Designing a nanobody against the toxin RelE

The target is RelE from Bacillota, the toxin of a toxin–antitoxin addiction module. The binding site spans a helical face and the neighbouring strands and loops. A structure prediction model, not a laboratory test, supplies every structure and every effect on binding described here.

Target sequence: MNKITFESYKRKNGHDEFIEWIQKLPKKDSAKLLRIIKETEVNGMLVAQRLKWVKKIDTNLYELRSKVGSNIQRAIYFHVVNGRYVITHGFTKKNAKTPLHEIEHAKEIRKEWYNHEN

Starting nanobody: QVQLQESGGGLVQAGGSLRLSCAASGQTSSLFAMGWFRQAPGKEREFVALIYLIVPETYYADSVQGRFTISRDNAETTVYLQMNSLKPEDTAVYYCAASSTLSLYREESYDYWGQGTQVTVSS

A model of the two together, with the target as the first chain:
């Protein structure tokens, strides 16, 4: 099994939207999401899919999924190359499906990331 | 900016224990994770352990799992590496590292580094 790794997107101005968001969550929610990210890295995407930790939401866009009681957290990520994945941002889910503006925001970040690759 | 200062290195017999400390100073409120890396002579620097500063989640390299424990103090800007059951293979310069982003096992994810402290394990 190829090792996979997650990173979060850091803008040129130093802001990392995912980090800023996760630091404001209740500690149990932050801990759970970080644990799911780590377990996904260790166990791989097939296991993560079976355990419903991840779900595809659009072309090369996926979400990491965690829940603590009634608190539902999502982090959107995309695949770059080999085992490397980039988290665009996180949000607290209020509706049954991911809002379109979150998907569009993730696509904007993905485009920015590819522009910075060079 | 953040400065990191390691301490606690030294010479110890195989099977012994040693505790490393890393004190962070400066703009530490932006830190998300702290960890330890090590570099043995002639080898690349390798991940040892990390701890997130917002929650008490810790992670270890396979080679040290069950023997090493990373922890932090009340101030949450000083981390420790308790190293038990030390082996000659643990001989290395140990570096403290800190990051303001999602930290992985890769050294490229860490923004700040200490100067290192030597740990030597004699047989």
């Amino acid at each position: 099994m190829n090792k996979i790794t997650f990173e979060s997107y850091k803008r040129k101005n130093g802001h990392d939207e995912f980090i800023e968001w996760i630091q404001k969550l209740p500690k149990k929610d932050s801990a759970k999401l970080l644990r799911i990210i780590k377990e996904t890295e260790v166990n791989g995407m097939l296991v993560a899919q079976r355990l419903k930790w991840v779900k595809k939401i659009d072309t090369n866009l996926y979400e990491l999924r965690s829940k603590v009681g009634s608190n539902i957290q999502r982090a959107i990520y995309f695949h770059v190359v080999n085992g490397r994945y980039v988290i665009t941002h996180g949000f607290t889910k209020k509706n049954a499906k991911t809002p379109l503006h979150e998907i569009e925001h993730a696509k904007e970040i993905r485009k920015e990331w590819y522009n910075h690759e060079n | 900016q953040v400065q990191l200062q390691e301490s606690g290195g030294g010479l110890v017999q195989a099977g012994g224990s040693l505790r490393l400390s890393c004190a962070a100073s400066g703009q530490t409120s932006s830190l998300f994770a702290m960890g330890w890396f090590r570099q043995a002579p002639g080898k690349e620097r390798e991940f040892v352990a990390l701890i997130y500063l917002i929650v008490p989640e810790t992670y270890y390299a396979d080679s040290v799992q069950g023997r090493f424990t990373i922890s932090r103090d009340n101030a949450e800007t000083t981390v420790y590496l308790q190293m038990n059951s030390l082996k000659p293979e643990d001989t290395a310069v140990y570096y403290c590292a800190a990051s303001s982003t999602l930290s992985l096992y890769r050294e490229e994810s860490y923004d700040y580094w200490g100067q290192g402290t030597q740990v030597t394990v004699s047989s």

Residues are numbered sequentially along each chain, not by an antibody scheme. Mutations are always the nanobody's, and each design is compared with the working design, the best so far.

1. Problem: Is it true that F32H+V55S would leave predicted binding unaffected? Solution: No, it drops sharply. Phe32 in CDR1 rests against the target's Ile19, Ile22, Gln23 and Leu34, and Val55 in CDR2 against Lys27 and Ala31. With both made polar, no reliable complex emerges, plausibly because this face needs hydrophobic partners.

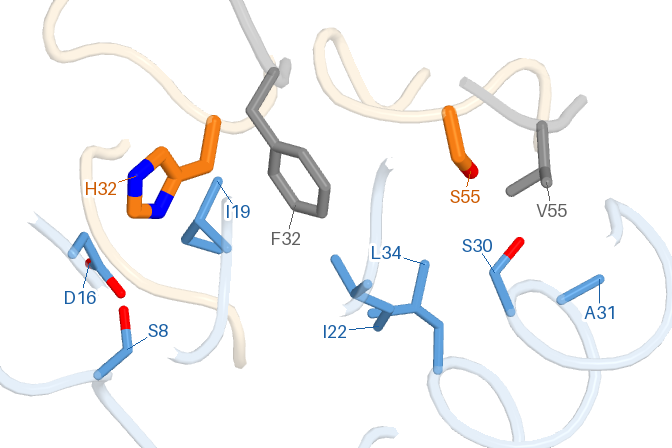
F32H+V55S near the target's Ile19, Ile22, Ala31 and Leu34, with old side chains gray, new ones orange and target residues blue. Only one of the repeated predictions is pictured each time, with dashes for its possible hydrogen bonds; the description keeps to bonds found in a majority of the models.

2. Problem: Would Y52P in CDR2 tighten or loosen the modelled grip? Solution: Loosen it greatly. Proline still meets the target's Leu34, but Phe32 loses Ile22 and Gln23, and Val55 loses Lys27. Tyr52 may hold its neighbours in position.

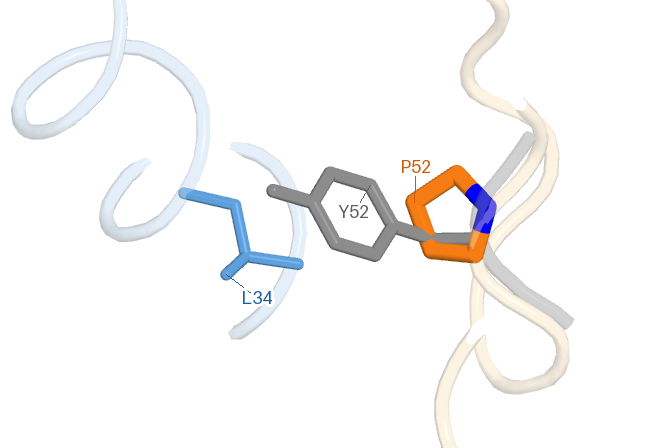
Y52P beside the target's Leu34.

3. Problem: Does S100T+L102Y in CDR3 raise, lower or preserve predicted binding? Solution: It raises it, and this becomes the working design. Thr100, like serine, only grazes the target. Tyr102 keeps leucine's contacts with the target's Phe6 and Phe18, reaches Leu34 and Ile37, and hydrogen-bonds to Glu41 and, through its backbone, Ser8. A polar-tipped ring seems suited to this hydrophobic pocket, though neither mutation is tried alone.

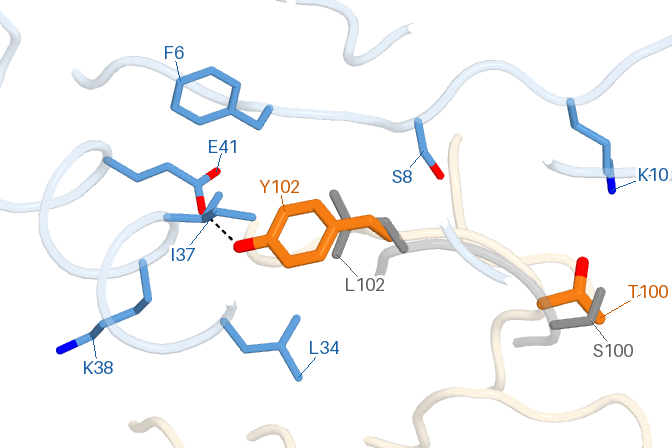
L102Y+S100T among the target's Phe6, Ser8, Lys10, Ile37 and Glu41.

4. Problem: True or false: I54S+Y59I+Y102G would favor binding in the model. Solution: False; it strongly disfavors it, leaving no dependable pose. In CDR2, Ile54 had touched the target's Gln23 and Tyr59 its Lys38. Emptying the Tyr102 pocket is a likely cause, but the mutations cannot be separated.

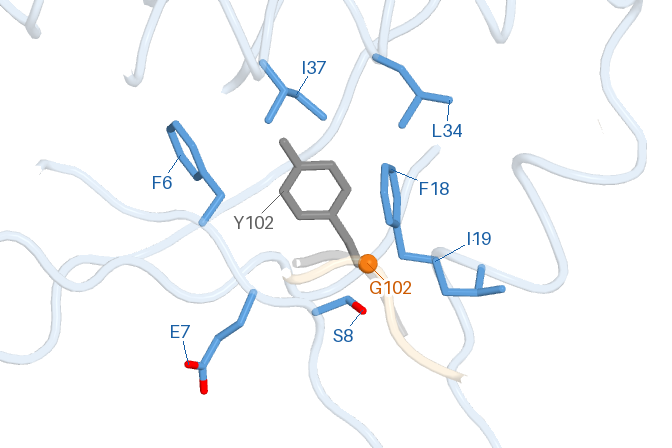
Y102G near the target's Phe6, Phe18, Leu34 and Ile37.

5. Problem: Is predicted binding unaffected by I54L+T100I+S109A? Solution: No, it drops. Leu54 adds the target's Ile22 to its Gln23 contact, Ile100 leans on Lys10, and Ala109 in CDR3 loses serine's faint touch on Glu7. These contacts do not explain the decline.

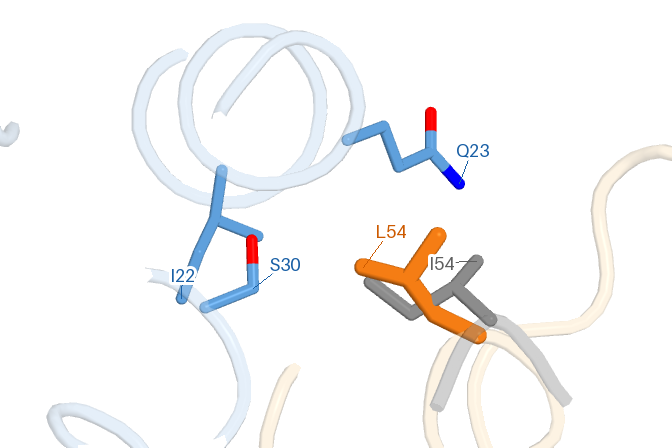
I54L beside the target's Ile22, Gln23 and Ser30.

6. Problem: Would I54K+V55I+S109L tighten or loosen the predicted grip? Solution: Tighten it, and these mutations all join the working design. Ile55 trades valine's contact with the target's Lys27 for Ile22, Ser30 and Leu34, keeping Ala31. Lys54 retains Gln23 and hydrogen-bonds through its backbone to Lys27, while Leu109 settles against Glu7. Fuller coverage of the helical face may help, but the credit cannot be divided.

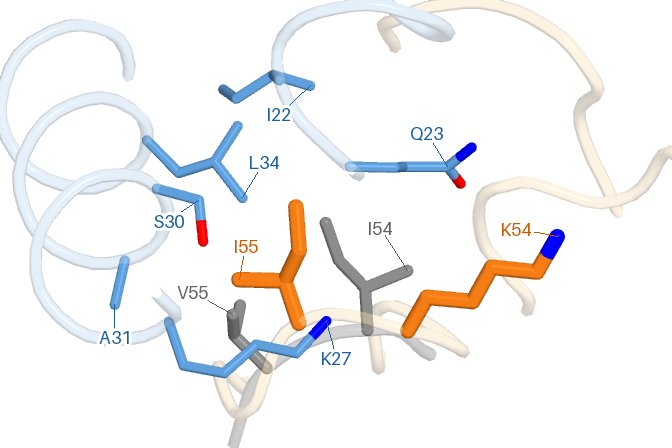
V55I+I54K against the target's Ile22, Gln23, Lys27, Ala31 and Leu34.

7. Problem: Does Y52W+Y102R raise, lower or preserve computed binding? Solution: It lowers it drastically, with no trustworthy complex. Tryptophan may crowd the space Tyr52 occupies beside the target's Leu34, and arginine would bring charge into the largely hydrophobic Tyr102 pocket. Either could be responsible.

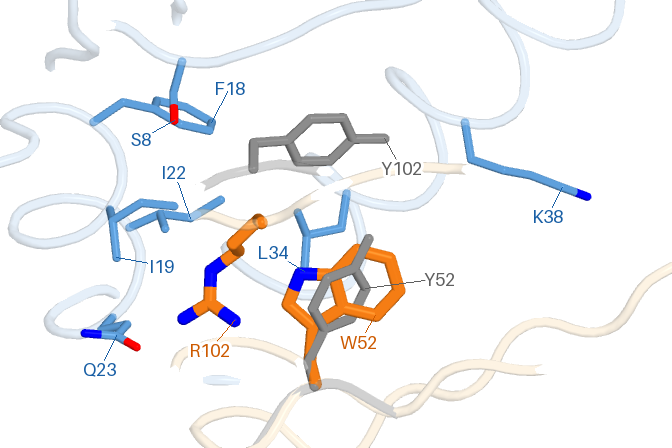
Y102R+Y52W, laid onto the earlier design's pose, near the target's Phe18, Ile22 and Leu34.

8. Problem: True or false: K54R+Y105W+L109G is predicted to favor binding. Solution: False; binding is about the same, so the working design stands. In CDR3, Trp105 extends beyond the target's Lys3 to Thr5, Glu41 and Val42 and hydrogen-bonds to the Ile4 backbone. However, Arg54 loses Gln23 and Gly109 loses Glu7. Gains and losses may cancel.

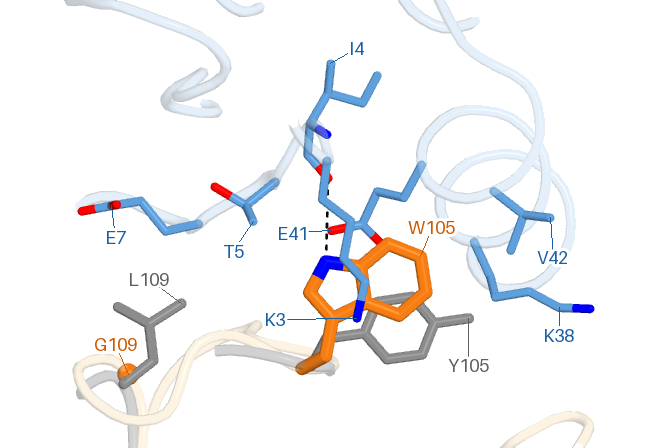
Y105W+L109G near the target's Lys3, Ile4, Thr5, Glu7 and Val42.

9. Problem: Would E57Y+Y102V leave modelled binding unaffected? Solution: No, it falls steeply. Tyr57 in CDR2 still touches the target's Arg35 but cannot form glutamate's salt bridge. Val102 keeps only Phe18, apparently too short to fill the pocket, and tyrosine's hydrogen bonds are gone.

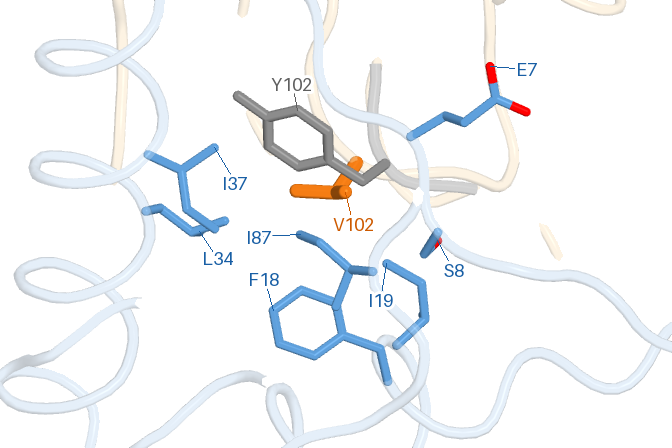
Y102V near the target's Ser8, Phe18, Leu34 and Ile37.

10. Problem: Would F32I tighten or loosen the computed grip? Solution: Loosen it considerably. Isoleucine holds the target's Ile19 but gives up Ile22, Gln23 and Leu34. Hydrophobicity alone seems insufficient without the ring's breadth.

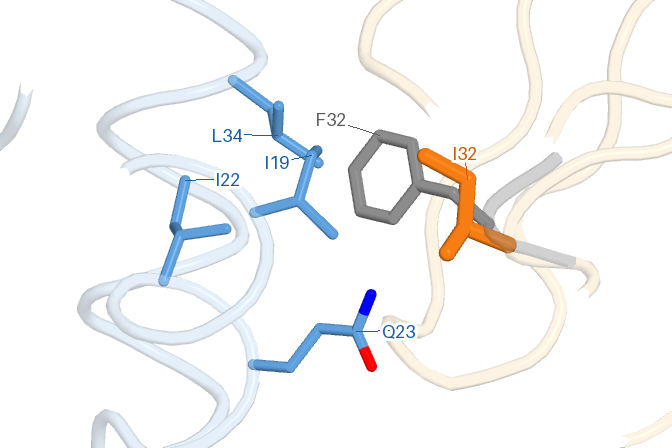
F32I facing the target's Ile19, Ile22, Gln23 and Leu34.

11. Problem: Does Y52S raise, lower or preserve expected binding? Solution: It lowers it greatly. Serine falls short of the target's Leu34, and Phe32 loses Ile22, Gln23 and Leu34, again suggesting that Tyr52 acts as a brace. New hydrogen bonds from the binder's Thr101 to Ser8 and Asp16 do not compensate.

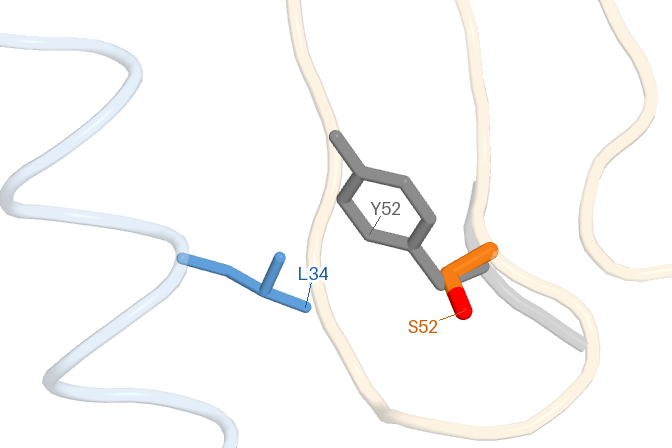
Y52S near the target's Leu34.

12. Problem: True or false: the model favors I55M+E57Y over the working design. Solution: False; predicted binding is far weaker. Met55 keeps the target's Leu34 and gains Gln23 but loses Ile22, Ser30 and Ala31. Tyr57 hydrogen-bonds to Ser30 and the Lys27 backbone, abandoning the Arg35 salt bridge. Phe32 also loses contacts, suggesting a wider disturbance.

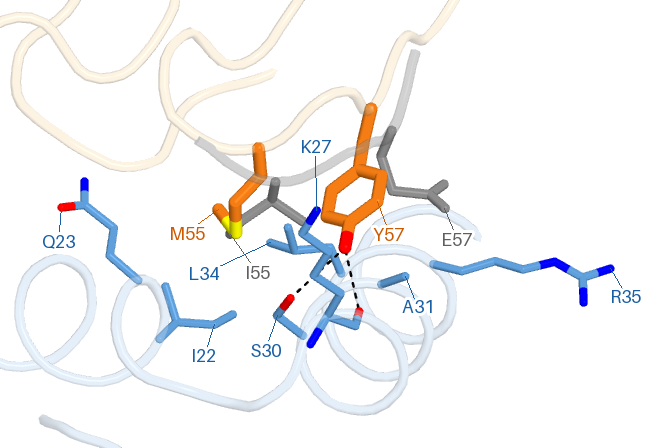
I55M+E57Y along the target's Ile22, Lys27, Ser30, Leu34 and Arg35.

13. Problem: Is it true that Y59F would leave predicted binding unaffected? Solution: Yes, essentially, and the working design keeps Tyr59. Phenylalanine forfeits hydrogen bonds to the backbone of the target's Leu34 and Arg35, yet lies against both residues and Lys38. The hydroxyl appears dispensable.

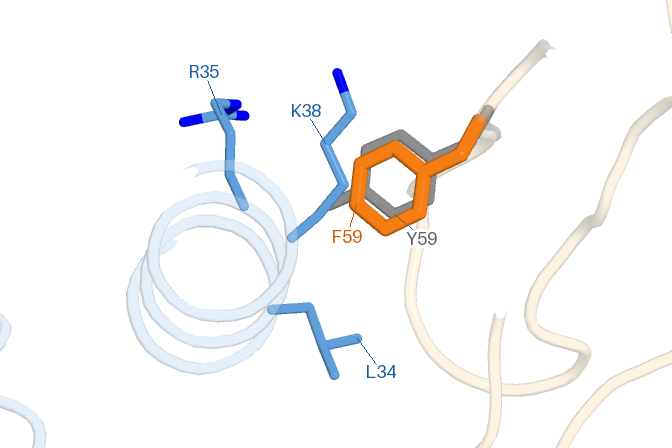
Y59F beside the target's Leu34, Arg35 and Lys38.

14. Problem: Would S99I in CDR3 tighten or loosen the modelled grip? Solution: Tighten it, so Ile99 enters the working design. Neither serine nor isoleucine steadily touches the target, but Tyr102 gains a backbone-to-backbone hydrogen bond with the target's Ser8, while Lys54 slips from Gln23. The effect seems indirect, perhaps through the loop's shape.

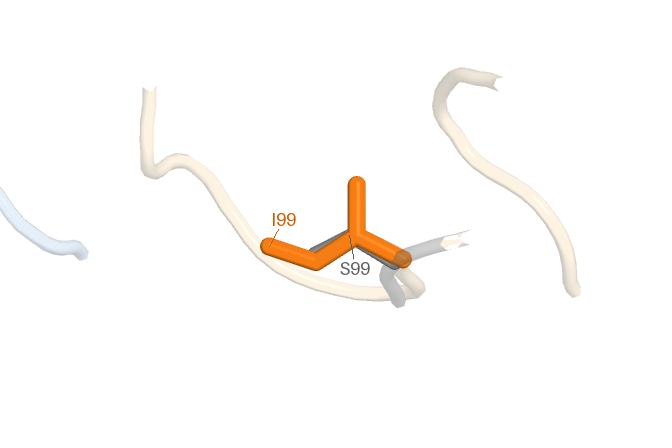
S99I, with no target residue close enough to be drawn.

15. Problem: Does T100I+Y102N raise, lower or preserve predicted binding? Solution: It lowers it severely, and no convincing pose remains. Isoleucine cannot make the hydrogen bond Thr100 now forms with the target's Lys10, and small, polar asparagine is probably a poor substitute for the pocket-filling ring.

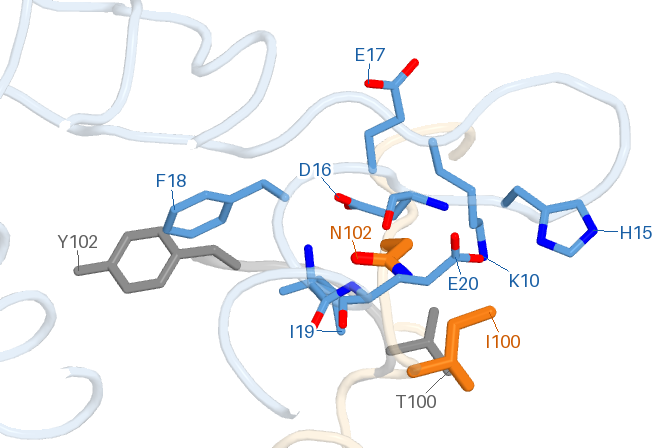
Y102N+T100I, laid onto the earlier design's pose, near the target's Lys10, Asp16, Phe18 and Ile19.

16. Problem: True or false: I55T+T100I is expected to favor binding. Solution: False; it heavily disfavors it. Thr55 loses the target's Ile22 and only brushes Ser30, Ala31 and Leu34. Ile100 touches Lys10 without hydrogen-bonding. Both losses may contribute.

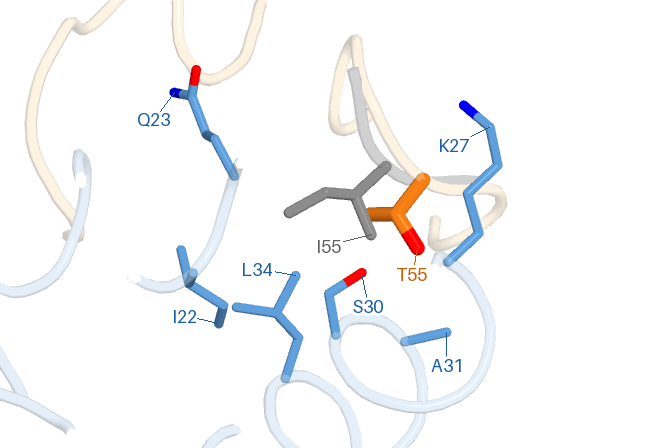
I55T near the target's Ile22, Ser30, Ala31 and Leu34.

17. Problem: Would Y52R leave computed binding unaffected? Solution: No, it drops sharply. Arginine still reaches the target's Leu34, but the binder's Ile55 loses Ile22 and its Pro56 loses Lys27. A flexible, charged chain seemingly cannot support CDR2 as tyrosine does.

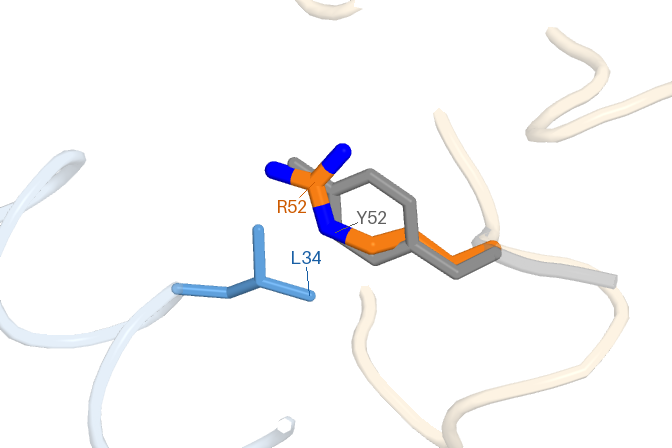
Y52R beside the target's Leu34.

18. Problem: Would F32S+K54S+I55S tighten or loosen the predicted grip? Solution: Loosen it greatly. Although Ser54 touches the target's Gln23, Ser32 keeps only Ile19 and Ser55 merely skims the helix. Small polar side chains probably leave too much hydrophobic surface uncovered.

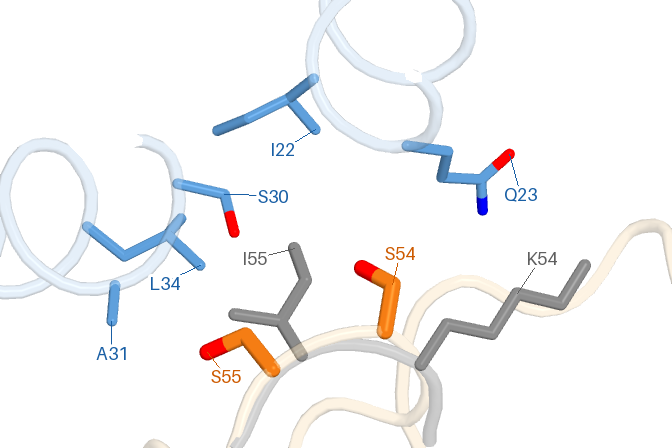
I55S+K54S near the target's Ile22, Gln23, Ala31 and Leu34.

The best overall is design 14, carrying I54K+V55I+S99I+S100T+L102Y+S109L. It is predicted to bind far better than the starting nanobody, with a confidently modelled interface.

Final nanobody: QVQLQESGGGLVQAGGSLRLSCAASGQTSSLFAMGWFRQAPGKEREFVALIYLKIPETYYADSVQGRFTISRDNAETTVYLQMNSLKPEDTAVYYCAAITTYSLYREELYDYWGQGTQVTVSS

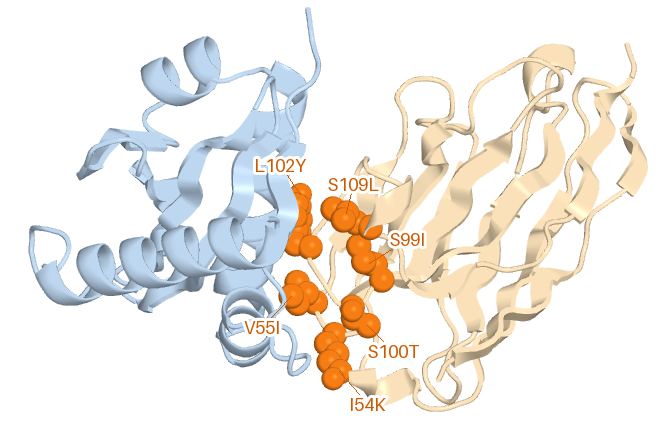
The whole final complex, with the target pale blue, the binder pale orange and side chains that differ from the start as orange spheres.

What does this target want from a binder? The predictions favor hydrophobic coverage centred on the target's Leu34. The binder's Phe32 supplies a broad ring, Ile55 a branched hydrocarbon, and Tyr52 apparent support for both. Tyr102 fills the pocket by the target's Phe6, Phe18 and Ile37 while hydrogen-bonding to Ser8 and Glu41. Behind the interface, isoleucine is preferred to serine at position 99.

Around this core, the favored design pairs the binder's Glu57 with the target's Arg35 and its Thr100 with Lys10, though neither position is changed alone. Position 59 accepts tyrosine or phenylalanine, and positions 54, 105 and 109 appear more forgiving than the core. The predictions argue against replacing Tyr52, shrinking Phe32, putting small polar residues at 55, or placing small or charged side chains at 102.